Variants of an antibody Fv against a Helicase/UvrB N-terminal domain-containing protein

The target is a Helicase/UvrB N-terminal domain-containing protein from Actinomycetes.

Target sequence: MRKGTRAYIGFVELHPTNVDSKVDVILKHYQHTVKKELGGRAKAMVVTGSRASAVKYQRAFQKHIEREKLPLQTLVAFSGSLPDPDVTAIGNVAVPEVTEASMNPELRGRDLAGVFSQEDQNILIVANKYQTGFD

Starting Fv, numbered sequentially along each chain: VH: EVQLVQSGAEVKKPGESLKISCKGSGYTFTDYFIGWVRQMPGKGLEWMGDILILFSDTYYSEKFKVQVTISADKSISTAYLQWSSLKASDTAMYYCARGGAFGFGEYDYWGQGTLVTVSS VL: DIVMTQTPLSLSVTPGQPASISCRSSQSLKNIFGINILHWYLQKPGQSPQLLIYEVSNRYEGVPDRFSGSGSGTDFTLKISRVEAEDVGVYYCMQSLIYPYTFGQGTKVEIK

The two are predicted to dock like this:
């Protein structure tokens, strides 16, 4: 056990390739580290290189957590809106947009940082250029 | 005991290729980044880039991204920094350092450095 | 890129006296959790850099308690309460909030 328990741990900027397989490995390592080394109290921050990447990682985390029935909660933080990165434009029809609110419906308008501070929250996914607070 | 052991000093001519190494021991190599830091003679530290070993994802400072290649071989716990064509301005000390994948980028253990001298 | 500026660049200290080194960043180093991602390293003559302090104020294991760090946002300070001969070297601040990671220019500490 490390001397002094760190309240937060972080993953530095993740490359946007092979998202599903990276999420599997990250979750396995997080559970090992939190369970064995950090006393079950640490929260993780996953940093991505763009808002689009953050959306893709959040969806992959939620998919994997649901599939494996893991007792973990994730939120994604980014500012503004962006075209849904998983939707391809068709002709002149605008791609639907996503926001922090639409990506985290459980927030219900509450402050993300406040909700994330609660004991039931485990992993926060952020875009690299927005991790210093929101734009 | 955590150790990062770098390959020995190199004396090269302009235009030659070079690959230097950084071998990690005493810890789970794939749980960490290996970063490369340059120090030109009499100068400060410059971050060149790093590699997240588990996924082999590389990240470069814009200054260095076309100058060098960062890679690793997980099977022998070794990271590499390589040039395809050295220049005299590449004369410097090169350090490798490890940062935890679950940390915030601080480098807690450093190799002993590899001195690269490039001269005609 | 975040520019890290150290002052002074050189410091000559009488043994047993305090020393203070300033590091200023071109933008806030505070992440969404309110944690400032700023670290301090010492490079003793002829040696590799070594981690002294991470996240502003946390001493790395084995670092004497005469070293302390403080600051927030864009302004950070490393203090040595009583400089000893073994503290001679070049001190660097580094940010690792945003790629590319960047170092300050270094502050050379000498005994006079």
């Amino acid at each position: 056990m490390r001397k002094g328990t760190r309240a937060y741990i972080g993953f530095v900027e993740l490359h946007p390739t092979n998202v599903d397989s990276k999420v599997d490995v990250i979750l396995k390592h997080y559970q090992h580290t939190v369970k064995k080394e950090l006393g079950g109290r640490a929260k993780a921050m996953v940093v991505t290189g763009s808002r689009a990447s953050a959306v893709k990682y959040q969806r992959a985390f939620q998919k994997h957590i649901e599939r494996e029935k893991l007792p973990l909660q994730t939120l994604v933080a980014f500012s503004g809106s962006l075209p849904d990165p998983d939707v391809t434009a068709i002709g002149n029809v605008a791609v639907p947009e996503v926001t922090e609110a639409s990506m985290n419906p459980e927030l219900r308008g509450r402050d993300l940082a406040g909700v994330f501070s609660q004991e039931d929250q485990n992993i926060l996914i952020v875009a690299n250029k927005y991790q210093t607070g929101f734009d | 005991e955590v150790q990062l052991v770098q390959s020995g000093a190199e004396v090269k001519k302009p235009g030659e290729s070079l690959k230097i190494s950084c071998k990690g021991s005493g810890y789970t190599f794939t749980d960490y980044f290996i970063g490369w830091v340059r120090q030109m003679p009499g100068k400060g530290l410059e971050w060149m880039g790093d590699i997240l070993i588990l996924f082999s994802d590389t990240y470069y400072s814009e200054k260095f991204k076309v100058q060098v290649t960062i890679s690793a071989d997980k099977s022998i716990s070794t990271a590499y920094l390589q040039w395809s064509s050295l220049k005299a301005s590449d004369t410097a000390m090169y350090y490798c350092a490890r940062g935890g994948a679950f940390g915030f980028g601080e480098y807690d253990y450093w190799g002993q450095g590899t001195l690269v001298t490039v001269s005609s | 890129d975040i520019v890290m500026t150290q002052t002074p660049l050189s410091l000559s200290v009488t043994p047993g006296q305090p020393a203070s080194i300033s590091c200023r960043s071109s933008q806030s180093l505070k992440n969404i959790f309110g944690i400032n991602i700023l670290h301090w390293y010492l490079q003793k003559p002829g040696q590799s850099p070594q981690l002294l302090i991470y996240e502003v104020s946390n001493r790395y294991e084995g670092v004497p308690d005469r070293f302390s760090g403080s600051g927030s946002g864009t302004d950070f300070t490393l203090k040595i309460s009583r400089v000893e001969a073994e503290d001679v070297g070049v001190y660097y601040c580094m940010q690792s909030l945003i790629y590319p990671y960047t170092f300050g220019q270094g502050t050379k500490v000498e005994i006079k």

All structures and outcomes described here are computed predictions, and none has been tested by experiment.

The first mutant combines VH p.Glu106Asp with VL p.Phe33Tyr and, in short, is predicted to bind worse than the starting design. Originally, VH Glu106 forms a salt bridge with target Arg6, and VL Phe33 lies against target Tyr8, Met45 and Phe116. The mutant cannot be placed reliably on the target, so a shortened reach to the arginine and a hydroxyl in a nonpolar patch are only possible explanations. Neither change is kept.

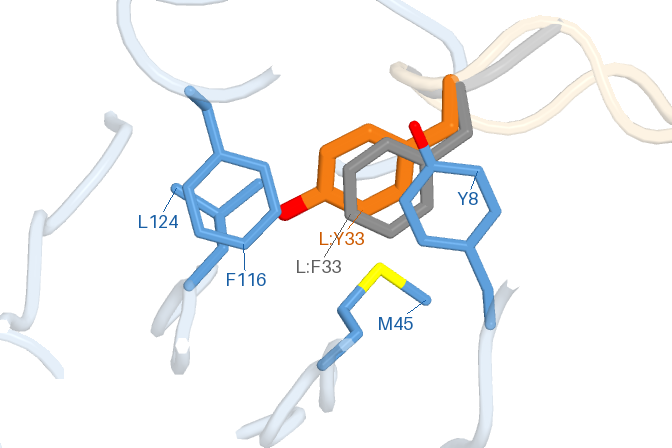
VL p.Phe33Tyr, overlaid on the earlier pose near target Tyr8, Met45 and Phe116, with the old side chain gray, the new one orange and target residues blue. Here and below, any dashes link polar atoms that lie close in one sampled model; a bond that most other predictions lack is treated as absent in the text.

In the computational screen, VH p.Ala101Phe is predicted to strengthen binding. The alanine, in CDR-H3, only grazes target strand residues Gly10 to Val12. The phenylalanine packs against target Phe11, and neighboring VH Phe102 gains contact with target Thr33. The ring probably fills hydrophobic space that a methyl group leaves open. This mutant becomes the best design so far.

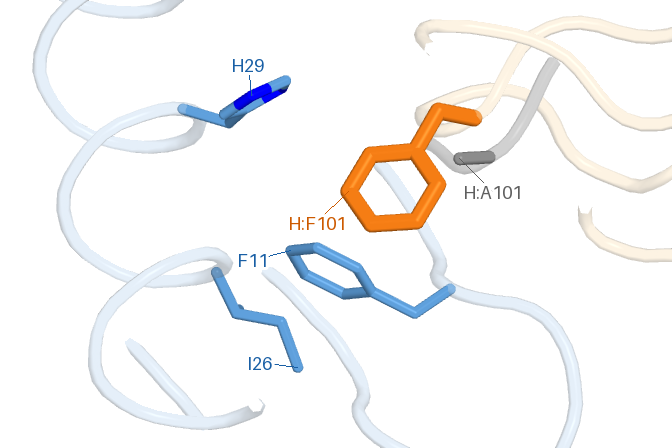
VH p.Ala101Phe with target Phe11, Ile26 and His29.

Following VH p.Gly100Glu, the Fv is predicted to bind more strongly, and the change is kept. The glycine has no persistent target contact, whereas the glutamate rests against target Met1. Elsewhere, VH Phe33 gains target Leu14, and VH Leu52 and Phe55 gain target Phe11, while VH Tyr59 and VL Tyr99 release target Glu13. No new salt bridge appears, so the benefit may come from this resettling more than from charge.

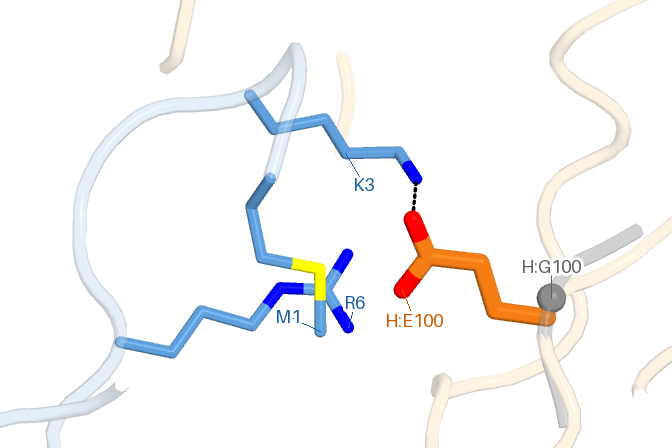
VH p.Gly100Glu with target Met1, Lys3 and Arg6.

According to the prediction, the mutant with VL p.Asn31Tyr and VL p.Phe33Ile binds far worse than the best design so far. In CDR-L1, the tyrosine retains the asparagine's contact with target Met45 and adds Val47. The isoleucine still meets target Tyr8 and Met45 but loses the ring's contacts with Ala44 and Phe116. A smaller, branched side chain plausibly covers this patch poorly, although the bulky tyrosine may also be responsible. Both changes are discarded.

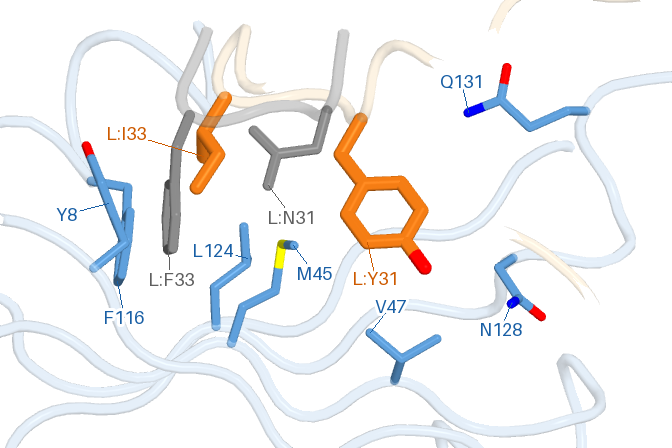
VL p.Asn31Tyr and p.Phe33Ile with target Tyr8, Met45, Val47 and Phe116.

Together, VH p.Ile51His and VL p.Glu55Gln are expected to weaken the complex, and they are not retained. VH Ile51 only brushes target Leu14, and the histidine makes no lasting contact. In CDR-L2, the neutral glutamine gives up the salt bridge from VL Glu55 to target Arg6. Lost charge pairing is a reasonable explanation, but VH Asp31 also loses its hydrogen bond to target His29, and neither change is tested alone.

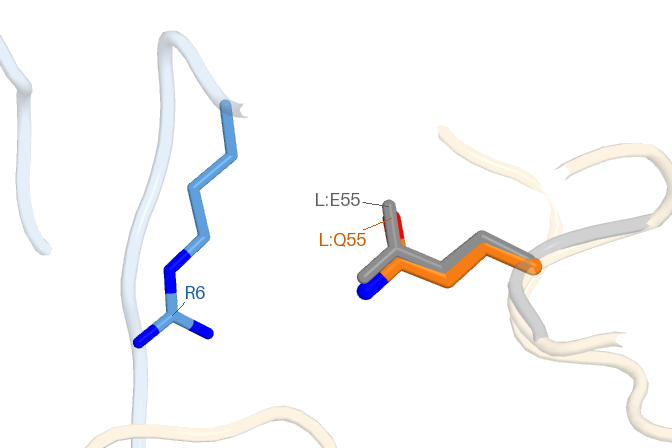
VL p.Glu55Gln with target Arg6.

Carrying VH p.Glu106Thr and VH p.Asp108His, the Fv forms a weaker predicted interaction than the best design so far. VH Glu106 pairs with target Lys3 and Arg6, and the short, uncharged threonine engages neither. VH position 108 has no stable contact as either aspartate or histidine. The missing salt bridges are therefore the likelier cause, though the pair of changes cannot establish this. The mutant is set aside.

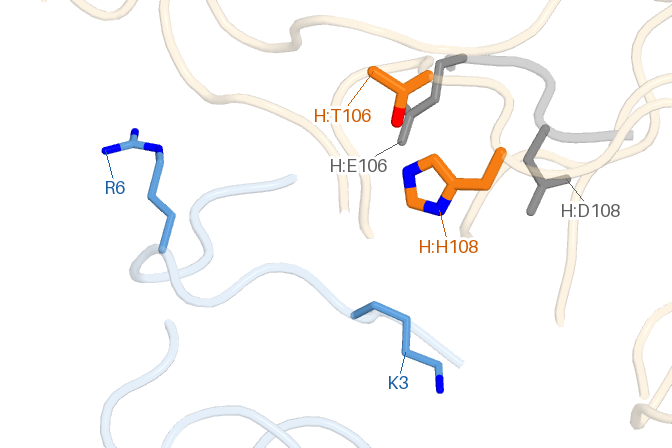
VH p.Glu106Thr and p.Asp108His with target Lys3 and Arg6.

For VH p.Leu54Val with VH p.Asp108Met, the prediction in brief is better binding. The valine in CDR-H2 preserves the leucine's contact with target Val25, and the methionine lies against target Arg2, where the aspartate had no steady partner. A flexible nonpolar chain can suit the aliphatic stem of an arginine. Some contacts lapse, including that of VH Glu100 with target Met1, and the gain cannot be assigned to one change. Both are carried forward.

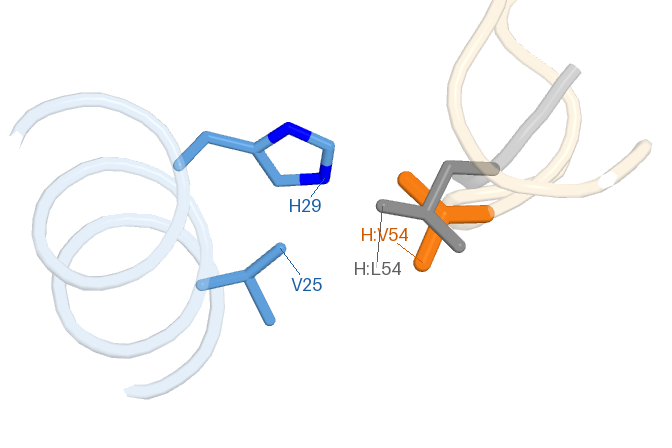
VH p.Leu54Val with target Val25 and His29.

In the screen, VL p.Tyr101Phe is predicted to leave binding essentially unchanged. The CDR-L3 tyrosine makes only glancing contact with target Val12, and the phenylalanine makes none that persists. The hydroxyl thus seems to contribute little at this marginal position. The tyrosine stays.

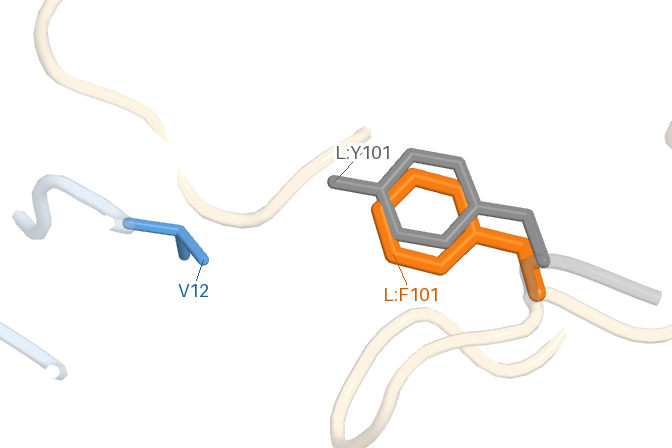
VL p.Tyr101Phe with target Val12.

Following VH p.Phe101Val and VH p.Phe104Met, modelled binding is much weaker, and both changes are dropped. VH Phe101 by now contacts target Phe11, Ile26 and His29, spanning strand and helix, whereas valine meets Val12 and His29. VH Phe104 lies along target Tyr8, Ile9 and Gly10, a stretch that methionine scarcely reaches. Both replacements remove a broad, flat packing surface, and either could account for much of the loss.

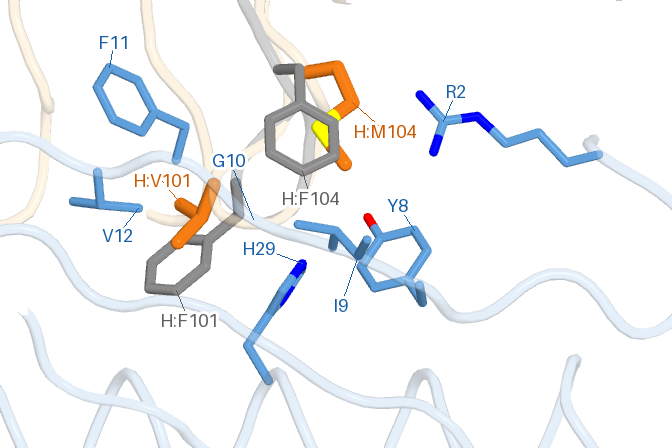
VH p.Phe101Val and p.Phe104Met with target Tyr8 to Val12 and His29.

The mutant with VH p.Asp50Glu and VH p.Phe102Tyr binds worse than the best design so far, according to the prediction. Either acid at VH position 50 only skims the target. VH Phe102 sits among target Ile9, Gly10, Phe11, Ile26, His29 and Tyr30, and the tyrosine loses target Gly10, Ile26 and Tyr30 while gaining Thr33. Its hydroxyl may displace the ring from a largely nonpolar site, though the longer acid could also contribute. Neither change is adopted.

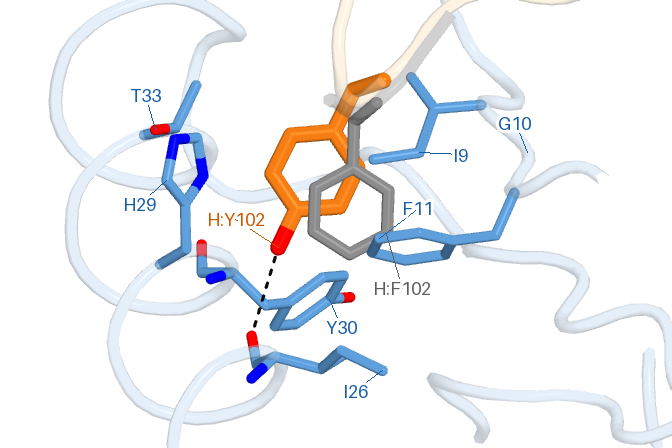
VH p.Phe102Tyr with target Ile9, Phe11, Ile26, His29, Tyr30 and Thr33.

VH p.Met108Gln is expected to leave the complex about as stable as before, and the methionine is retained. Glutamine loses the packing against target Arg2 at no evident cost. The earlier gain from VH p.Leu54Val with p.Asp108Met may therefore owe more to the valine, or to removal of the aspartate, than to this contact.

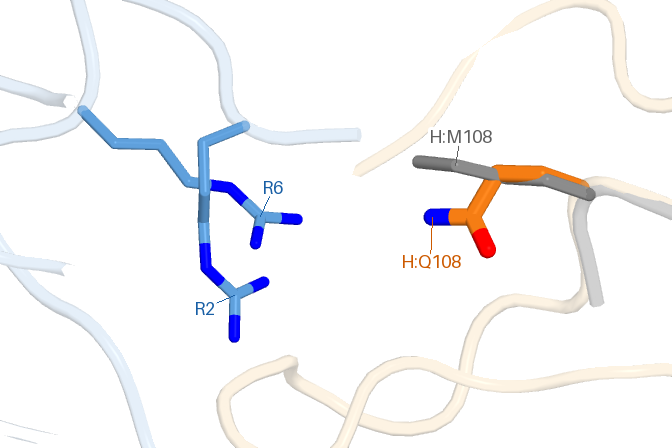
VH p.Met108Gln with target Arg2 and Arg6.

With VH p.Phe55Gln, the Fv forms a far weaker computed interaction than the best design so far. The CDR-H2 phenylalanine rests on target helix residues Lys22 and Val25. No dependable binding orientation emerges for the mutant, so its contacts cannot be compared, but a polar amide is presumably a poor substitute for a ring on this aliphatic surface. The change is rejected.

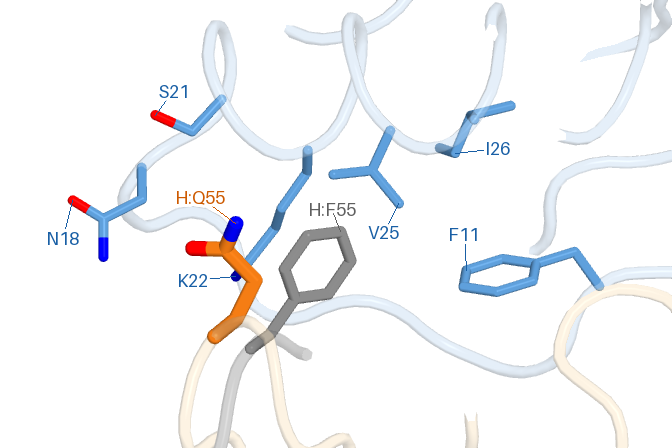
VH p.Phe55Gln with target Phe11, Lys22, Val25 and Ile26.

For VH p.Phe101Leu, the short answer is weaker predicted binding. Leucine maintains the contacts with target Phe11 and His29 but does not reach Ile26, and a new hydrogen bond from VL Tyr54 to the backbone of target Lys3 apparently fails to compensate. Hydrophobicity alone seems insufficient without the size and shape of the ring, so phenylalanine remains.

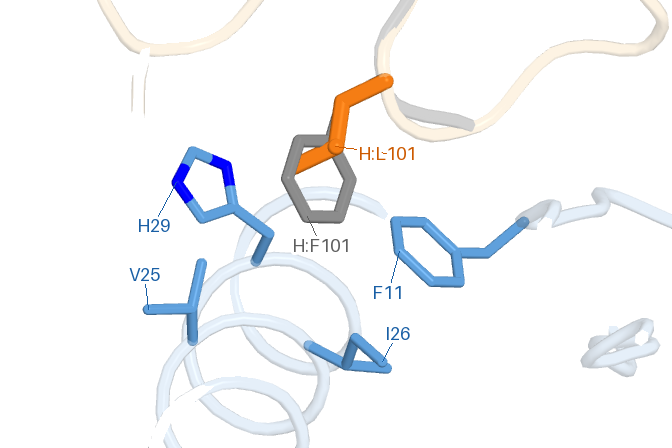
VH p.Phe101Leu with target Phe11, Val25, Ile26 and His29.

The screen predicts that VH p.Phe101Pro greatly weakens binding. In place of the ring's packing against target Phe11, Ile26 and His29, proline makes only faint contact with Gly10 and Phe11. VH Val54 also parts from target Val25, and VH Phe33 and Asp57 from target Leu14. Besides leaving space unfilled, proline restricts the backbone and may distort CDR-H3. It is not kept.

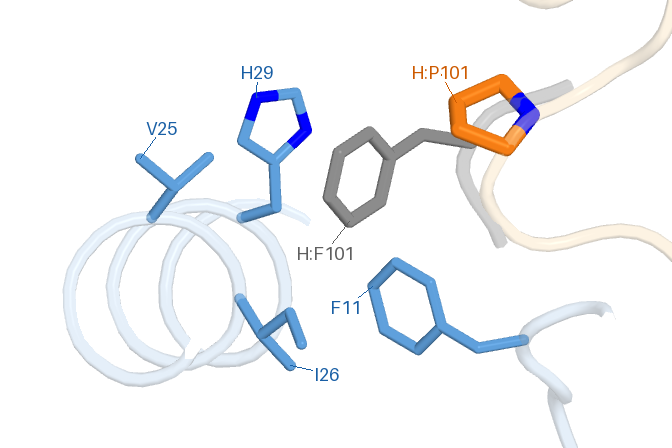
VH p.Phe101Pro with target Phe11, Val25, Ile26 and His29.

Following VH p.Phe55Tyr, the Fv is predicted to bind much more weakly, and the change is discarded. Tyrosine preserves the packing against target Lys22 and Val25, adds Phe11, and forms a hydrogen bond to the Lys22 backbone. These contacts do not explain the result. A cost for burying a polar group is one possibility, and would also fit glutamine at this position.

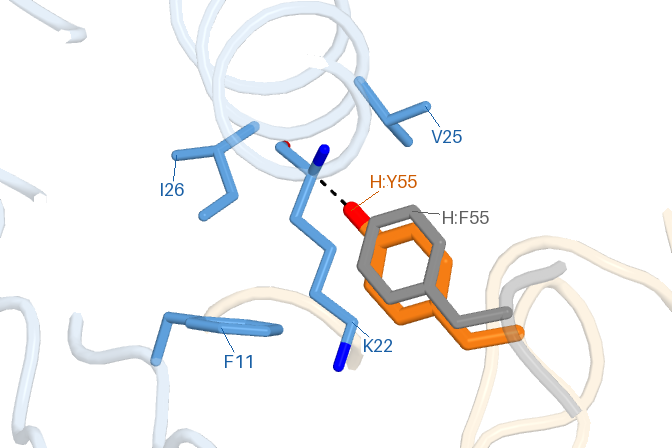
VH p.Phe55Tyr with target Phe11, Lys22, Val25 and Ile26.

The best design overall carries p.Leu54Val, p.Gly100Glu, p.Ala101Phe and p.Asp108Met, all in VH. It is predicted to bind far better than the starting design, and its interface is modelled with moderate confidence.

Final sequence: VH: EVQLVQSGAEVKKPGESLKISCKGSGYTFTDYFIGWVRQMPGKGLEWMGDILIVFSDTYYSEKFKVQVTISADKSISTAYLQWSSLKASDTAMYYCARGEFFGFGEYMYWGQGTLVTVSS VL: DIVMTQTPLSLSVTPGQPASISCRSSQSLKNIFGINILHWYLQKPGQSPQLLIYEVSNRYEGVPDRFSGSGSGTDFTLKISRVEAEDVGVYYCMQSLIYPYTFGQGTKVEIK

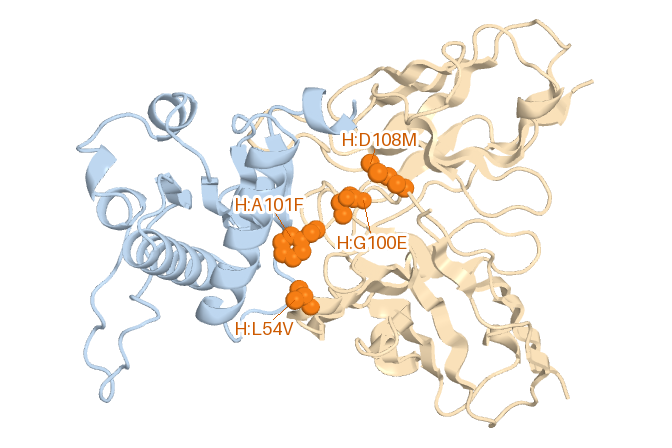
The whole final complex, with the target pale blue, the Fv pale orange and side chains that differ from the start as orange spheres.

Against this target, the predictions favor an aromatic CDR-H3. VH Phe101 and Phe102 span target Phe11 and the helix bearing Ile26 and His29, while VH Phe104 follows the target strand and VH Gly103 makes a backbone hydrogen bond to target Gly10. Further rings cover nonpolar surfaces, with VH Phe55 on target Lys22 and Val25, and VL Phe33 on target Tyr8, Met45, Phe116 and Leu124. Glutamates at VH 106 and VL 55 appear to suit target Arg6.

The preference for phenylalanine is clearest at VH 55 and 101, where single changes test it, whereas support for the other rings and the glutamates comes from paired changes. VH 108 tolerates glutamine and VL 101 tolerates phenylalanine. The predictions disfavor shrinking the interface phenylalanines, adding hydroxyls to them, placing proline at VH 101, and shortening or neutralizing the acids that face target Arg6.